# Reading mutations in a minibinder against ribosomal protein uL18

The target is uL18, a protein of the large ribosomal subunit, from Mycoplasmatota. Its site consists of a β-sheet and the loops and helical residues around it, a mix of aromatic, polar and charged side chains.

Target sequence: MQKSRKDRRVTKHMKIRMHLQGTTEIPRVSVFKSLHNFYAQLINDETHTTLVSSSTKSLSLTTNNIDAVKKVAKDFASKLKNKNITKIVFDRSGYIYHGKVAAFADTLREEGINF

The 80-residue starting minibinder: ELAFEFSKSDDVGIMGFYFIDKKEFELAIKVNGKPKFIPLSKEEGIKAVEILLEKIKELGSKYAGLYENVKRFLKEMENQ

This is the structural model for those sequences.
């Protein structure tokens, strides 16, 4: 069954080269940390679009501590609610659930976002 | 701000952030789950995204949706 083998190879290649987790109904939240800033995006992996974004840089915050990250999470949650988005999948992409990442995620849950 | 992401896995990805008010671009390259951020001017950022588009085009038609998304990002960035 050459079609079936080709389909498996294509699927394996996509998993290795492209990570598709979010859907239109349950988009993916992606976070990144730098030394100076914390960044978050909401992504629809089906359309390859960014629906929402926020960061310590876009909010012009002078700190990048836990309190600053909570402010980013509140801004992010507000933007989610404005788009009537209450369900997401949280992408921890190589980060452990601790510190800033945990603060961001916990604050999203406190703001009513389901995941 | 304007943003895009291309994630290959939990450990590998590329993101772009254009901060309209500041006219600054940041390219984030994730390797082994740790992003490296490269701050660029608007003009340097445009060149970086153009290079990225050519690399996406070389990956083939499977990534046509990604190509179109990053192309729209570039057009918006150029107009801001």
């Amino acid at each position: 069954m050459q079609k079936s083998r080709k389909d498996r190879r294509v699927t394996k290649h996509m998993k290795i080269r492209m990570h598709l987790q979010g859907t239109t109904e349950i988009p993916r939240v992606s976070v990144f940390k730098s030394l100076h800033n914390f960044y978050a995006q909401l992504i629809n992996d089906e359309t390859h679009t960014t629906l929402v974004s926020s960061s310590t840089k876009s909010l012009s915050l002078t700190t990048n501590n836990i309190d600053a990250v909570k402010k980013v999470a509140k801004d992010f949650a507000s933007k989610l609610k404005n788009k009537n988005i209450t369900k997401i999948v949280f992408d921890r992409s190589g980060y452990i659930y601790h510190g800033k990442v945990a603060a961001f995620a916990d604050t999203l849950r406190e703001e009513g976002i389901n995941f | 701000e304007l943003a895009f992401e291309f994630s290959k896995s939990d450990d590998v990805g590329i993101m772009g952030f254009y901060f309209i008010d500041k006219k600054e671009f940041e390219l984030a390259i994730k390797v082994n789950g740790k992003p490296k951020f490269i701050p660029l001017s608007k003009e340097e950022g445009i060149k970086a995204v153009e290079i990225l588009l050519e690399k996406i085009k070389e990956l083939g038609s499977k990534y046509a949706g990604l190509y179109e998304n990053v192309k729209r990002f570039l057009k918006e960035m150029e107009n801001q």

All structures and binding effects here come from computation rather than measurement. Each design is made from, and compared with, the best one so far, called the working design. Residues belong to the binder unless identified as the target's.

## 1. S7R

How would you characterise the effect of S7R on binding?

It is favourable: predicted binding improves greatly. With serine at this position in strand 1, the binder cannot be placed reliably on the target. Arginine forms salt bridges with target D45 and D91 and hydrogen-bonds to the backbone of target L20. It also lies against target R28, whose like charge the nearby acids probably offset. S7R is carried forward.

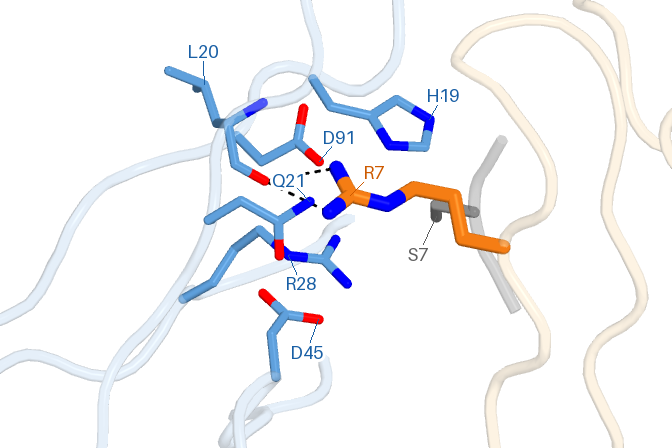
S7R, with the old side chain gray, the new one orange and target residues, including L20, R28, D45 and D91, blue. Each close-up shows one of several predicted models, with close polar atoms joined by dashes; the discussion ignores those that don't recur across predictions.

## 2. E1R/F17N/R72L

Does E1R/F17N/R72L gain or lose affinity?

It loses much of its predicted affinity, and no dependable complex emerges. In the working design, E1 hydrogen-bonds to target S55 and S58, F17 in strand 2 rests on target Y39 and Q41, and R72 grazes target T49. Losing the aromatic ring is a plausible cause, but the mutations are not separated here.

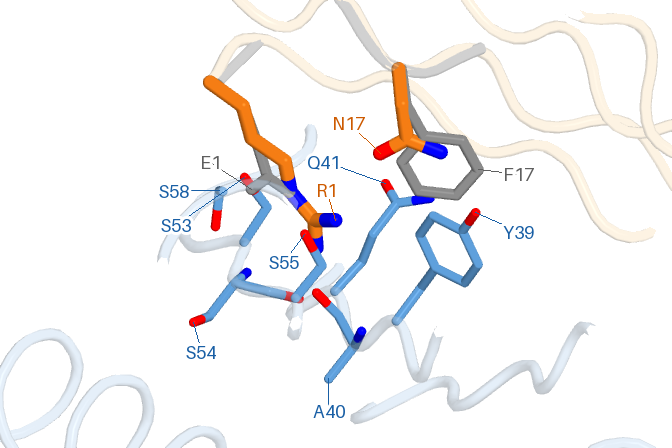
E1R/F17N laid onto the working design's pose, near target Y39, Q41, S55 and S58.

## 3. A3F/F19W/E26Y

Is A3F/F19W/E26Y deleterious to binding?

Yes, it is predicted to be highly deleterious, and the pose becomes uncertain. Beforehand, A3 sits against target Q41 and makes a backbone hydrogen bond to target T50. F19 covers target K57 and S58, while E26 bonds to target Y39 and K57. Larger rings may crowd these positions, and tyrosine cannot keep glutamate's salt bridge.

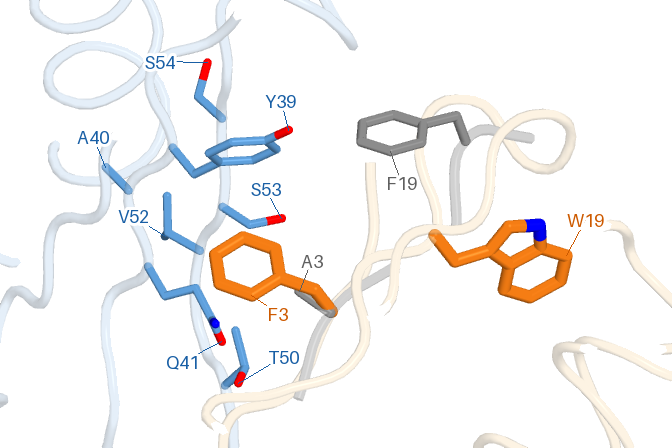
A3F/F19W laid onto the working design's pose, near target Y39, Q41, T50 and S53.

## 4. A3Q/G33L/R72Y

How does A3Q/G33L/R72Y alter the interaction?

The modelled interaction is greatly diminished, with no reliable placement. G33, in a loop, and R72, in helix 2, only skim target S93 and T49 respectively, whereas A3 lies close against the target's sheet. Glutamine may not fit there, though losing a flexible loop glycine could also matter.

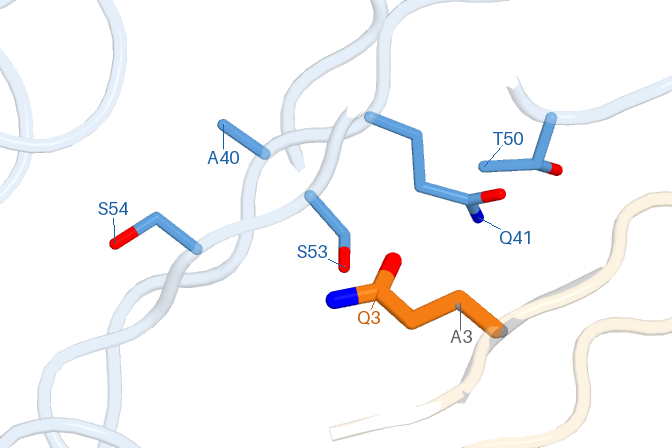
A3Q beside target A40, Q41, T50, S53 and S54.

## 5. L66Q

What is the impact of L66Q on binding strength?

Predicted binding strength decreases sharply. L66 in helix 2 leans on target H48, and glutamine keeps that contact. Elsewhere, R7 loses its packing against target R28, as does N69 against target T49. A polar side chain may seat the helix less well, although the local contact does not explain so large a loss.

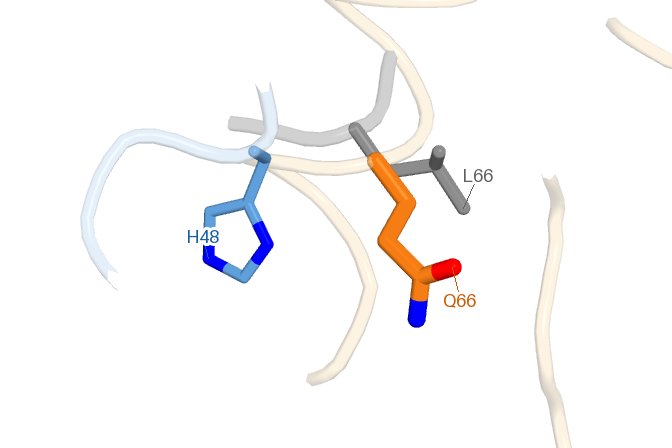
L66Q beside target H48.

## 6. D11W

What effect does D11W have on binding?

It is unfavourable: predicted binding suffers badly. Loop residue D11 has no lasting contact with the target. Tryptophan reaches target R17, but K22 loses its hydrogen bond to the backbone of target K57, and F37 leaves target K33. The new contact may come at the price of shifting the binder.

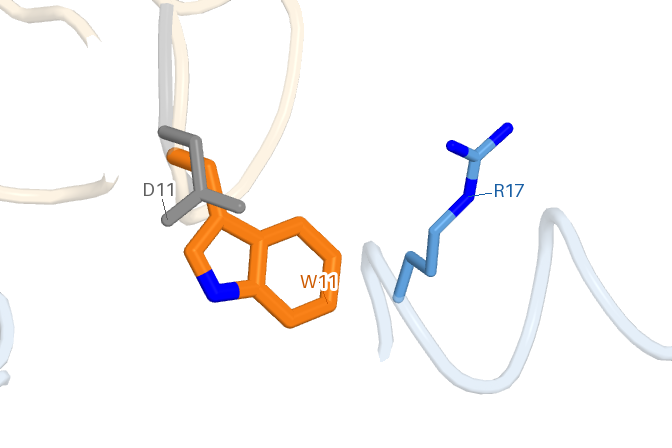
D11W beside target R17.

## 7. A3S/F17V/P35S

Does A3S/F17V/P35S gain or lose affinity against the working design?

It loses a great deal of computed affinity. S3 keeps the backbone bond to target T50 but lacks alanine's packing against target Q41. V17 only brushes target Q41 and misses target Y39, while S35 in strand 4 retains little of proline's contact with target F32. M15 now meets target Y39 and Q41, apparently without making up for the thinner packing. No single mutation can be blamed.

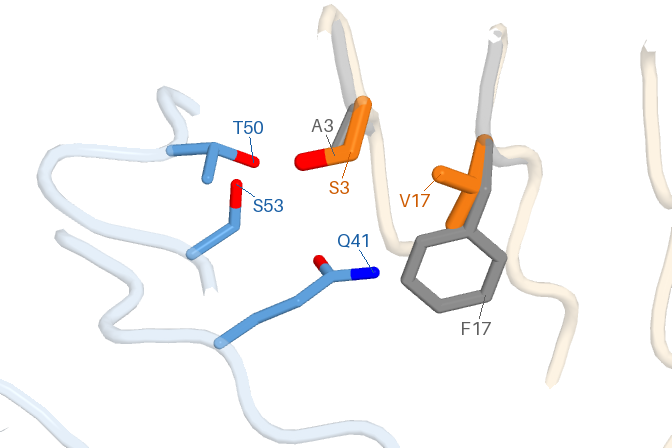
A3S/F17V, with the old binder laid onto the new pose, near target Q41, T50 and S53.

## 8. F17L

Is F17L deleterious to binding?

Yes, severely so in the prediction, which no longer settles on a pose. Leucine preserves hydrophobicity, so that alone seems insufficient. Target Y39 and Q41 probably need phenylalanine's broad, flat face, a reading consistent with the designs containing asparagine or valine here.

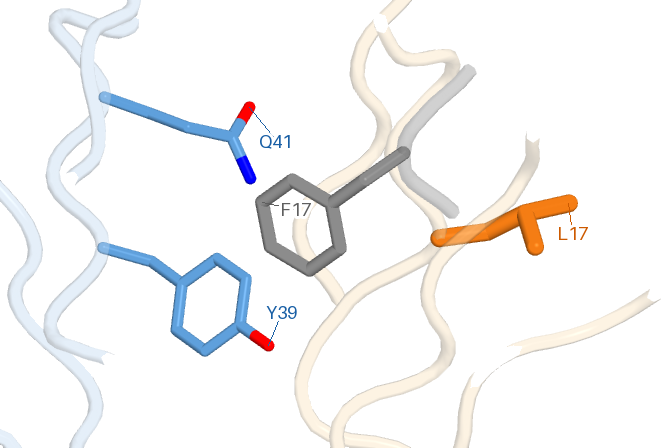
F17L laid onto the working design's pose, beside target Y39 and Q41.

## 9. E5T/R7A/E78L

How does E5T/R7A/E78L change the interaction?

The predicted interaction is much diminished, and the binder's position is uncertain. In the working design, E5 in strand 1 pairs with target R28, hydrogen-bonds to target S30 and lies against target I43. Removing it along with R7 strips away complementary charges, a likely cause of the loss. E78 has no regular target partner, but an effect of E78L cannot be excluded.

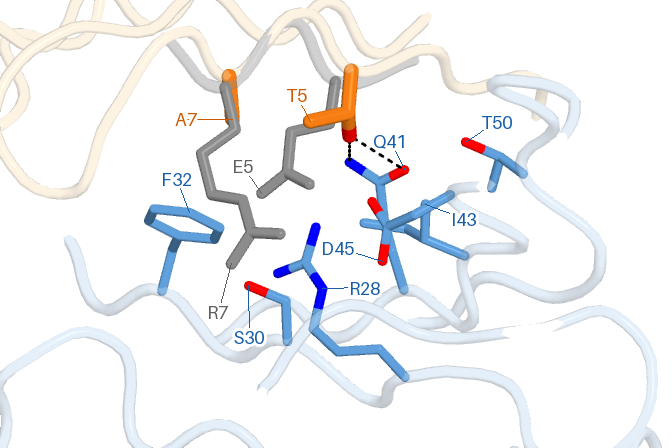
E5T/R7A near target R28, S30, I43 and D45.

## 10. K30E

What does K30E do to binding strength?

Computed binding strength falls steeply. K30 in strand 3 makes only glancing contact with target F32 and S93, and glutamate keeps just the former. Hydrogen bonds also disappear between E5 and target S30 and between R7 and the backbone of target L20. Reversing the charge may disturb that polar network indirectly.

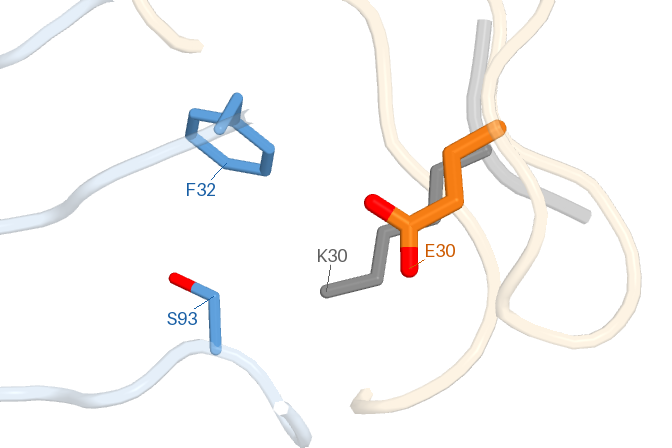
K30E beside target F32 and S93.

## 11. R7F

How would you characterise the effect of R7F?

It is very unfavourable for predicted binding, leaving no trustworthy pose. Phenylalanine offers bulk but cannot pair with target D45 and D91 or donate a side-chain hydrogen bond to target L20. Together with the serine and alanine designs, this suggests that position 7 depends on arginine's charged, hydrogen-bonding tip.

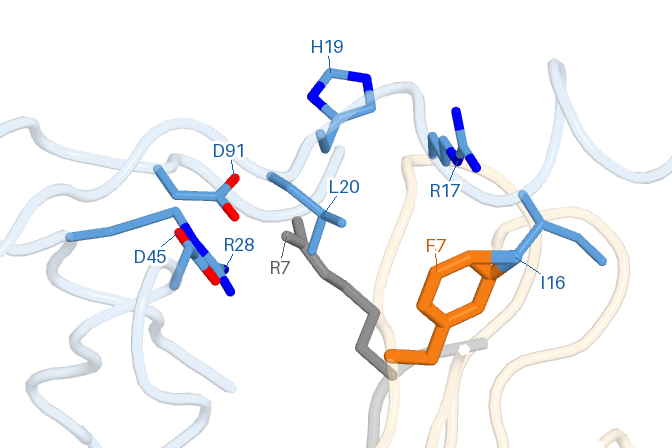
R7F near target L20, R28, D45 and D91.

## 12. S9H

Does S9H gain or lose affinity?

It loses predicted affinity. S9 in strand 1 has no persistent target contact, and histidine only just reaches target H19. The contacts do not explain the decline.

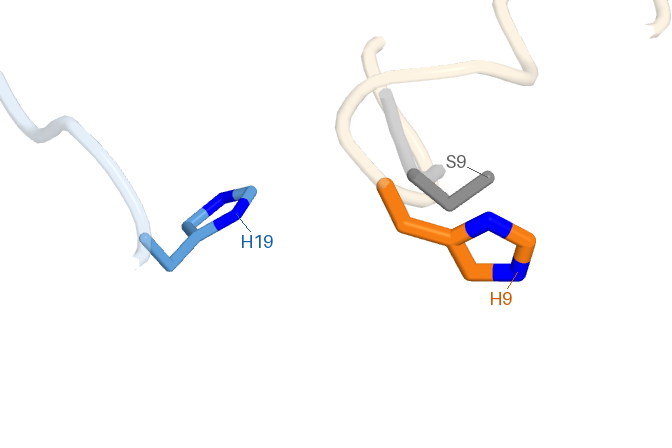
S9H beside target H19.

## 13. G13R

Is G13R deleterious to binding?

No, it is predicted to be advantageous. G13 in strand 2 makes no steady contact, whereas arginine forms a salt bridge with target D91, hydrogen-bonds to target S93 and lies along target F32 and S93. A28 and F37 also gain packing against target F32. These additions seem to outweigh the approach to positively charged target R28. G13R joins S7R in the working design.

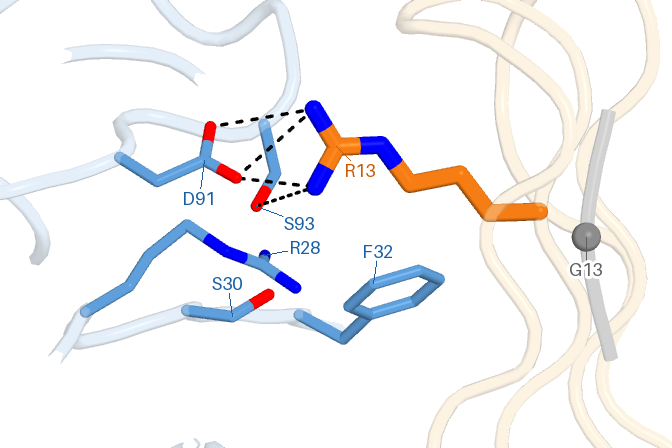
G13R near target R28, F32, D91 and S93.

## 14. E24P

How does E24P alter the interaction?

The modelled interaction is greatly diminished, and no clear binding arrangement remains. E24 in strand 3 forms a salt bridge with target K57. Proline removes the charge and also lacks the backbone NH used in strand pairing, so either a lost bridge or a distorted strand could be responsible.

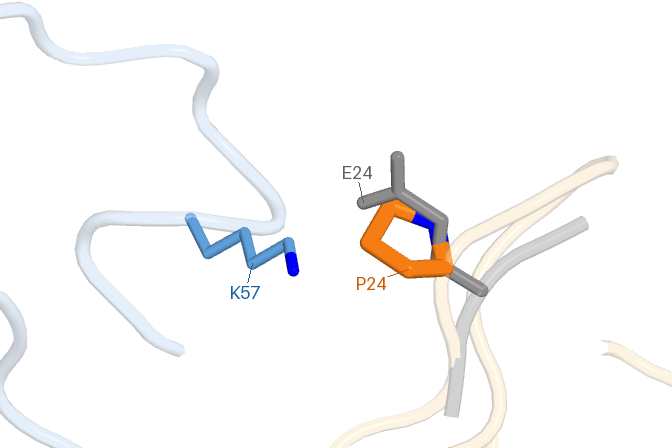
E24P laid onto the working design's pose, beside target K57.

## 15. A3L

What is the impact of A3L on binding strength?

Predicted binding strength drops heavily, and the pose is unresolved. This time position 3 changes alone. Alanine fits against target Q41 while bonding through its backbone to target T50, and a larger side chain probably holds the strands apart. The designs containing phenylalanine or glutamine agree, and even the one with serine fares poorly, though all of those carry other mutations.

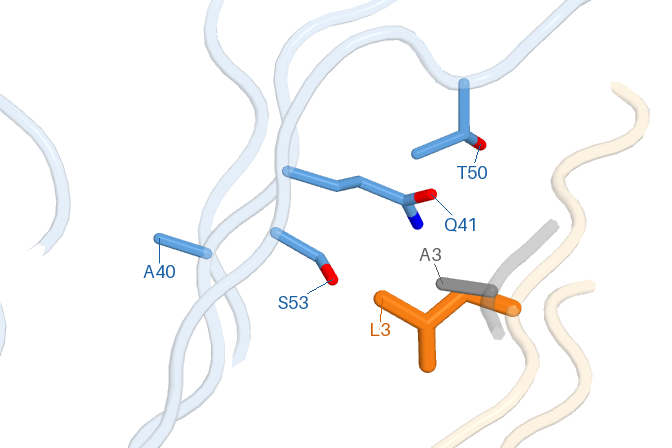
A3L beside target A40, Q41, T50 and S53.

## 16. F4L

What effect does F4L have on binding?

It is unfavourable: predicted binding suffers greatly, with no convincing complex. F4 meets target Q41 through a backbone hydrogen bond that leucine could also make, so the contact does not explain the result. The ring may instead support strand 1 within the binder's own fold.

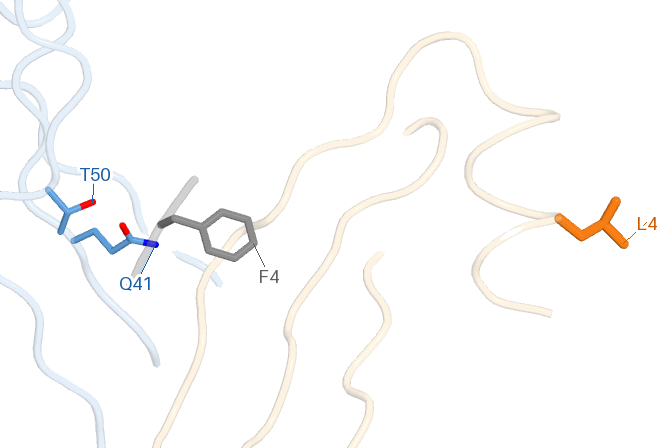
F4L laid onto the working design's pose, near target Q41 and T50.

## 17. F37E

Does F37E gain or lose affinity against the working design?

It gains predicted affinity. F37 in strand 4 rests against target F32, K33, S34 and Y39. Glutamate instead hydrogen-bonds to target S34, H36, N37 and Y39, and to the backbone of target H36. This target loop and its surroundings are rich in hydrogen-bond donors, which probably suit a carboxylate better than a nonpolar ring. F37E is carried forward.

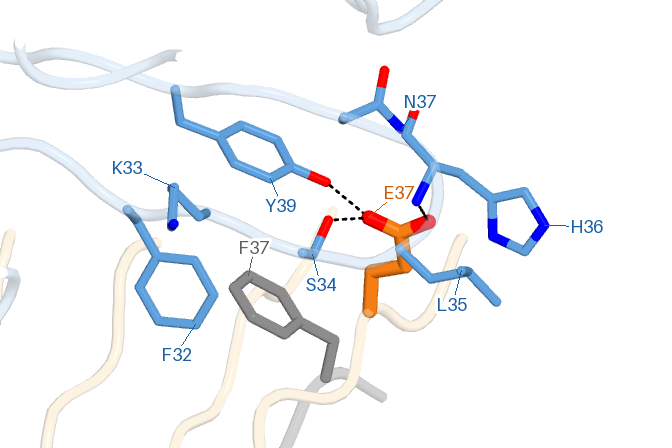
F37E near target F32, S34, H36, N37 and Y39.

## 18. E26D/A28L/P35Y

Is E26D/A28L/P35Y deleterious to binding?

No, the combination is computed to be advantageous. In strand 3, the shorter D26 keeps the hydrogen bond to target Y39 and the salt bridge with target K57, and now also nestles against that lysine. L28 meets target F32 and Y39 as alanine does, but offers more nonpolar surface. Y35 retains proline's contacts with target F32 and S34 and adds a hydrogen bond to the backbone of target L35. A closer fit is plausible, but the credit cannot be divided. All three enter the working design.

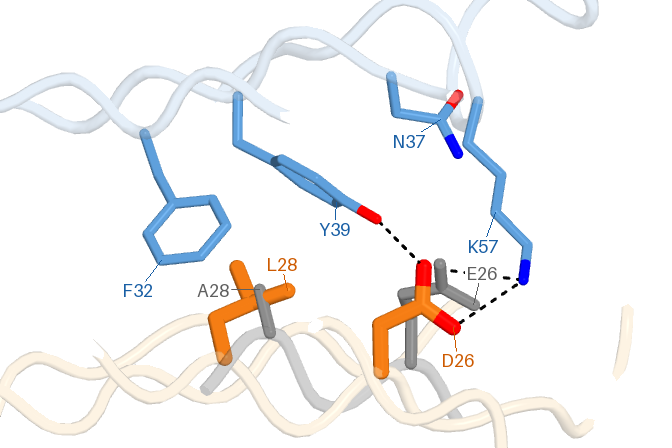
E26D/A28L beside target F32, N37, Y39 and K57.

## 19. K8Y

How does K8Y change the interaction?

It leaves the predicted interaction essentially unaltered. Neither lysine nor tyrosine holds a target contact here. Side chains alternate faces along a strand, so position 8 probably points away from the surface that R7 engages. K8Y is not carried forward.

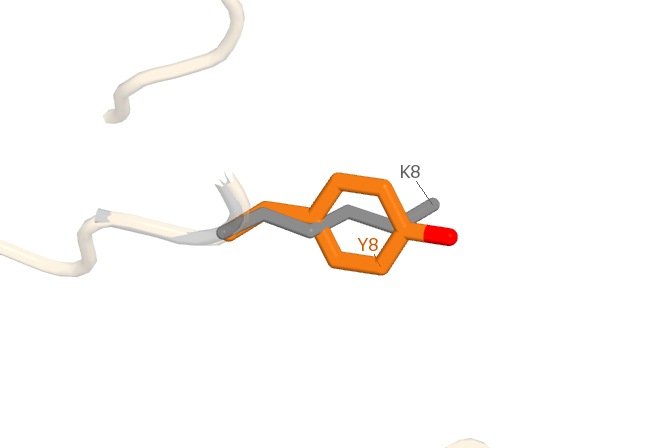
K8Y, with no target residue close enough to be drawn.

## What the predictions favour

The best design overall is design 18, which carries S7R/G13R/E26D/A28L/P35Y/F37E. It is predicted to bind far better than the start, with a confidently modelled interface.

Its sequence: ELAFEFRKSDDVRIMGFYFIDKKEFDLLIKVNGKYKEIPLSKEEGIKAVEILLEKIKELGSKYAGLYENVKRFLKEMENQ

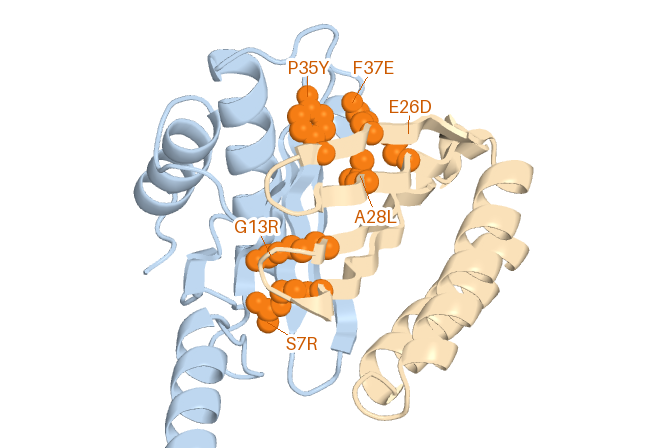
The whole final complex, with the target pale blue, the binder pale orange and side chains that differ from the start as orange spheres.

The predictions favour a binder whose first strand lies close to the target's sheet, with backbone hydrogen bonds from A3 to target T50 and from F4 to target Q41. Small alanine is preferred at position 3 and phenylalanine at 4.

Charged side chains do best when matched to local partners. Arginine at 7 reaches target D45 and D91, arginine at 13 reaches target D91 and S93, and glutamate at 5 pairs with target R28. Acids at 24 and 26 meet target K57, while glutamate at 37 accepts hydrogen bonds from the target's S34–N37 loop and Y39.

For packing, the predictions favour phenylalanine at 17 against target Y39 and Q41, and leucine at 66 against target H48. L28 and Y35, favoured as a set with D26, cover target F32, and F19 lies over target K57 and S58.

They disfavour bulk at position 3, losing arginine at 7, leucine in place of the rings at 4 or 17, proline at 24, charge reversal at 30 and glutamine at 66. Tryptophan at 11 and histidine at 9 also lower predicted binding despite reaching the target, so an added contact needs to be judged by its effect on the whole interface.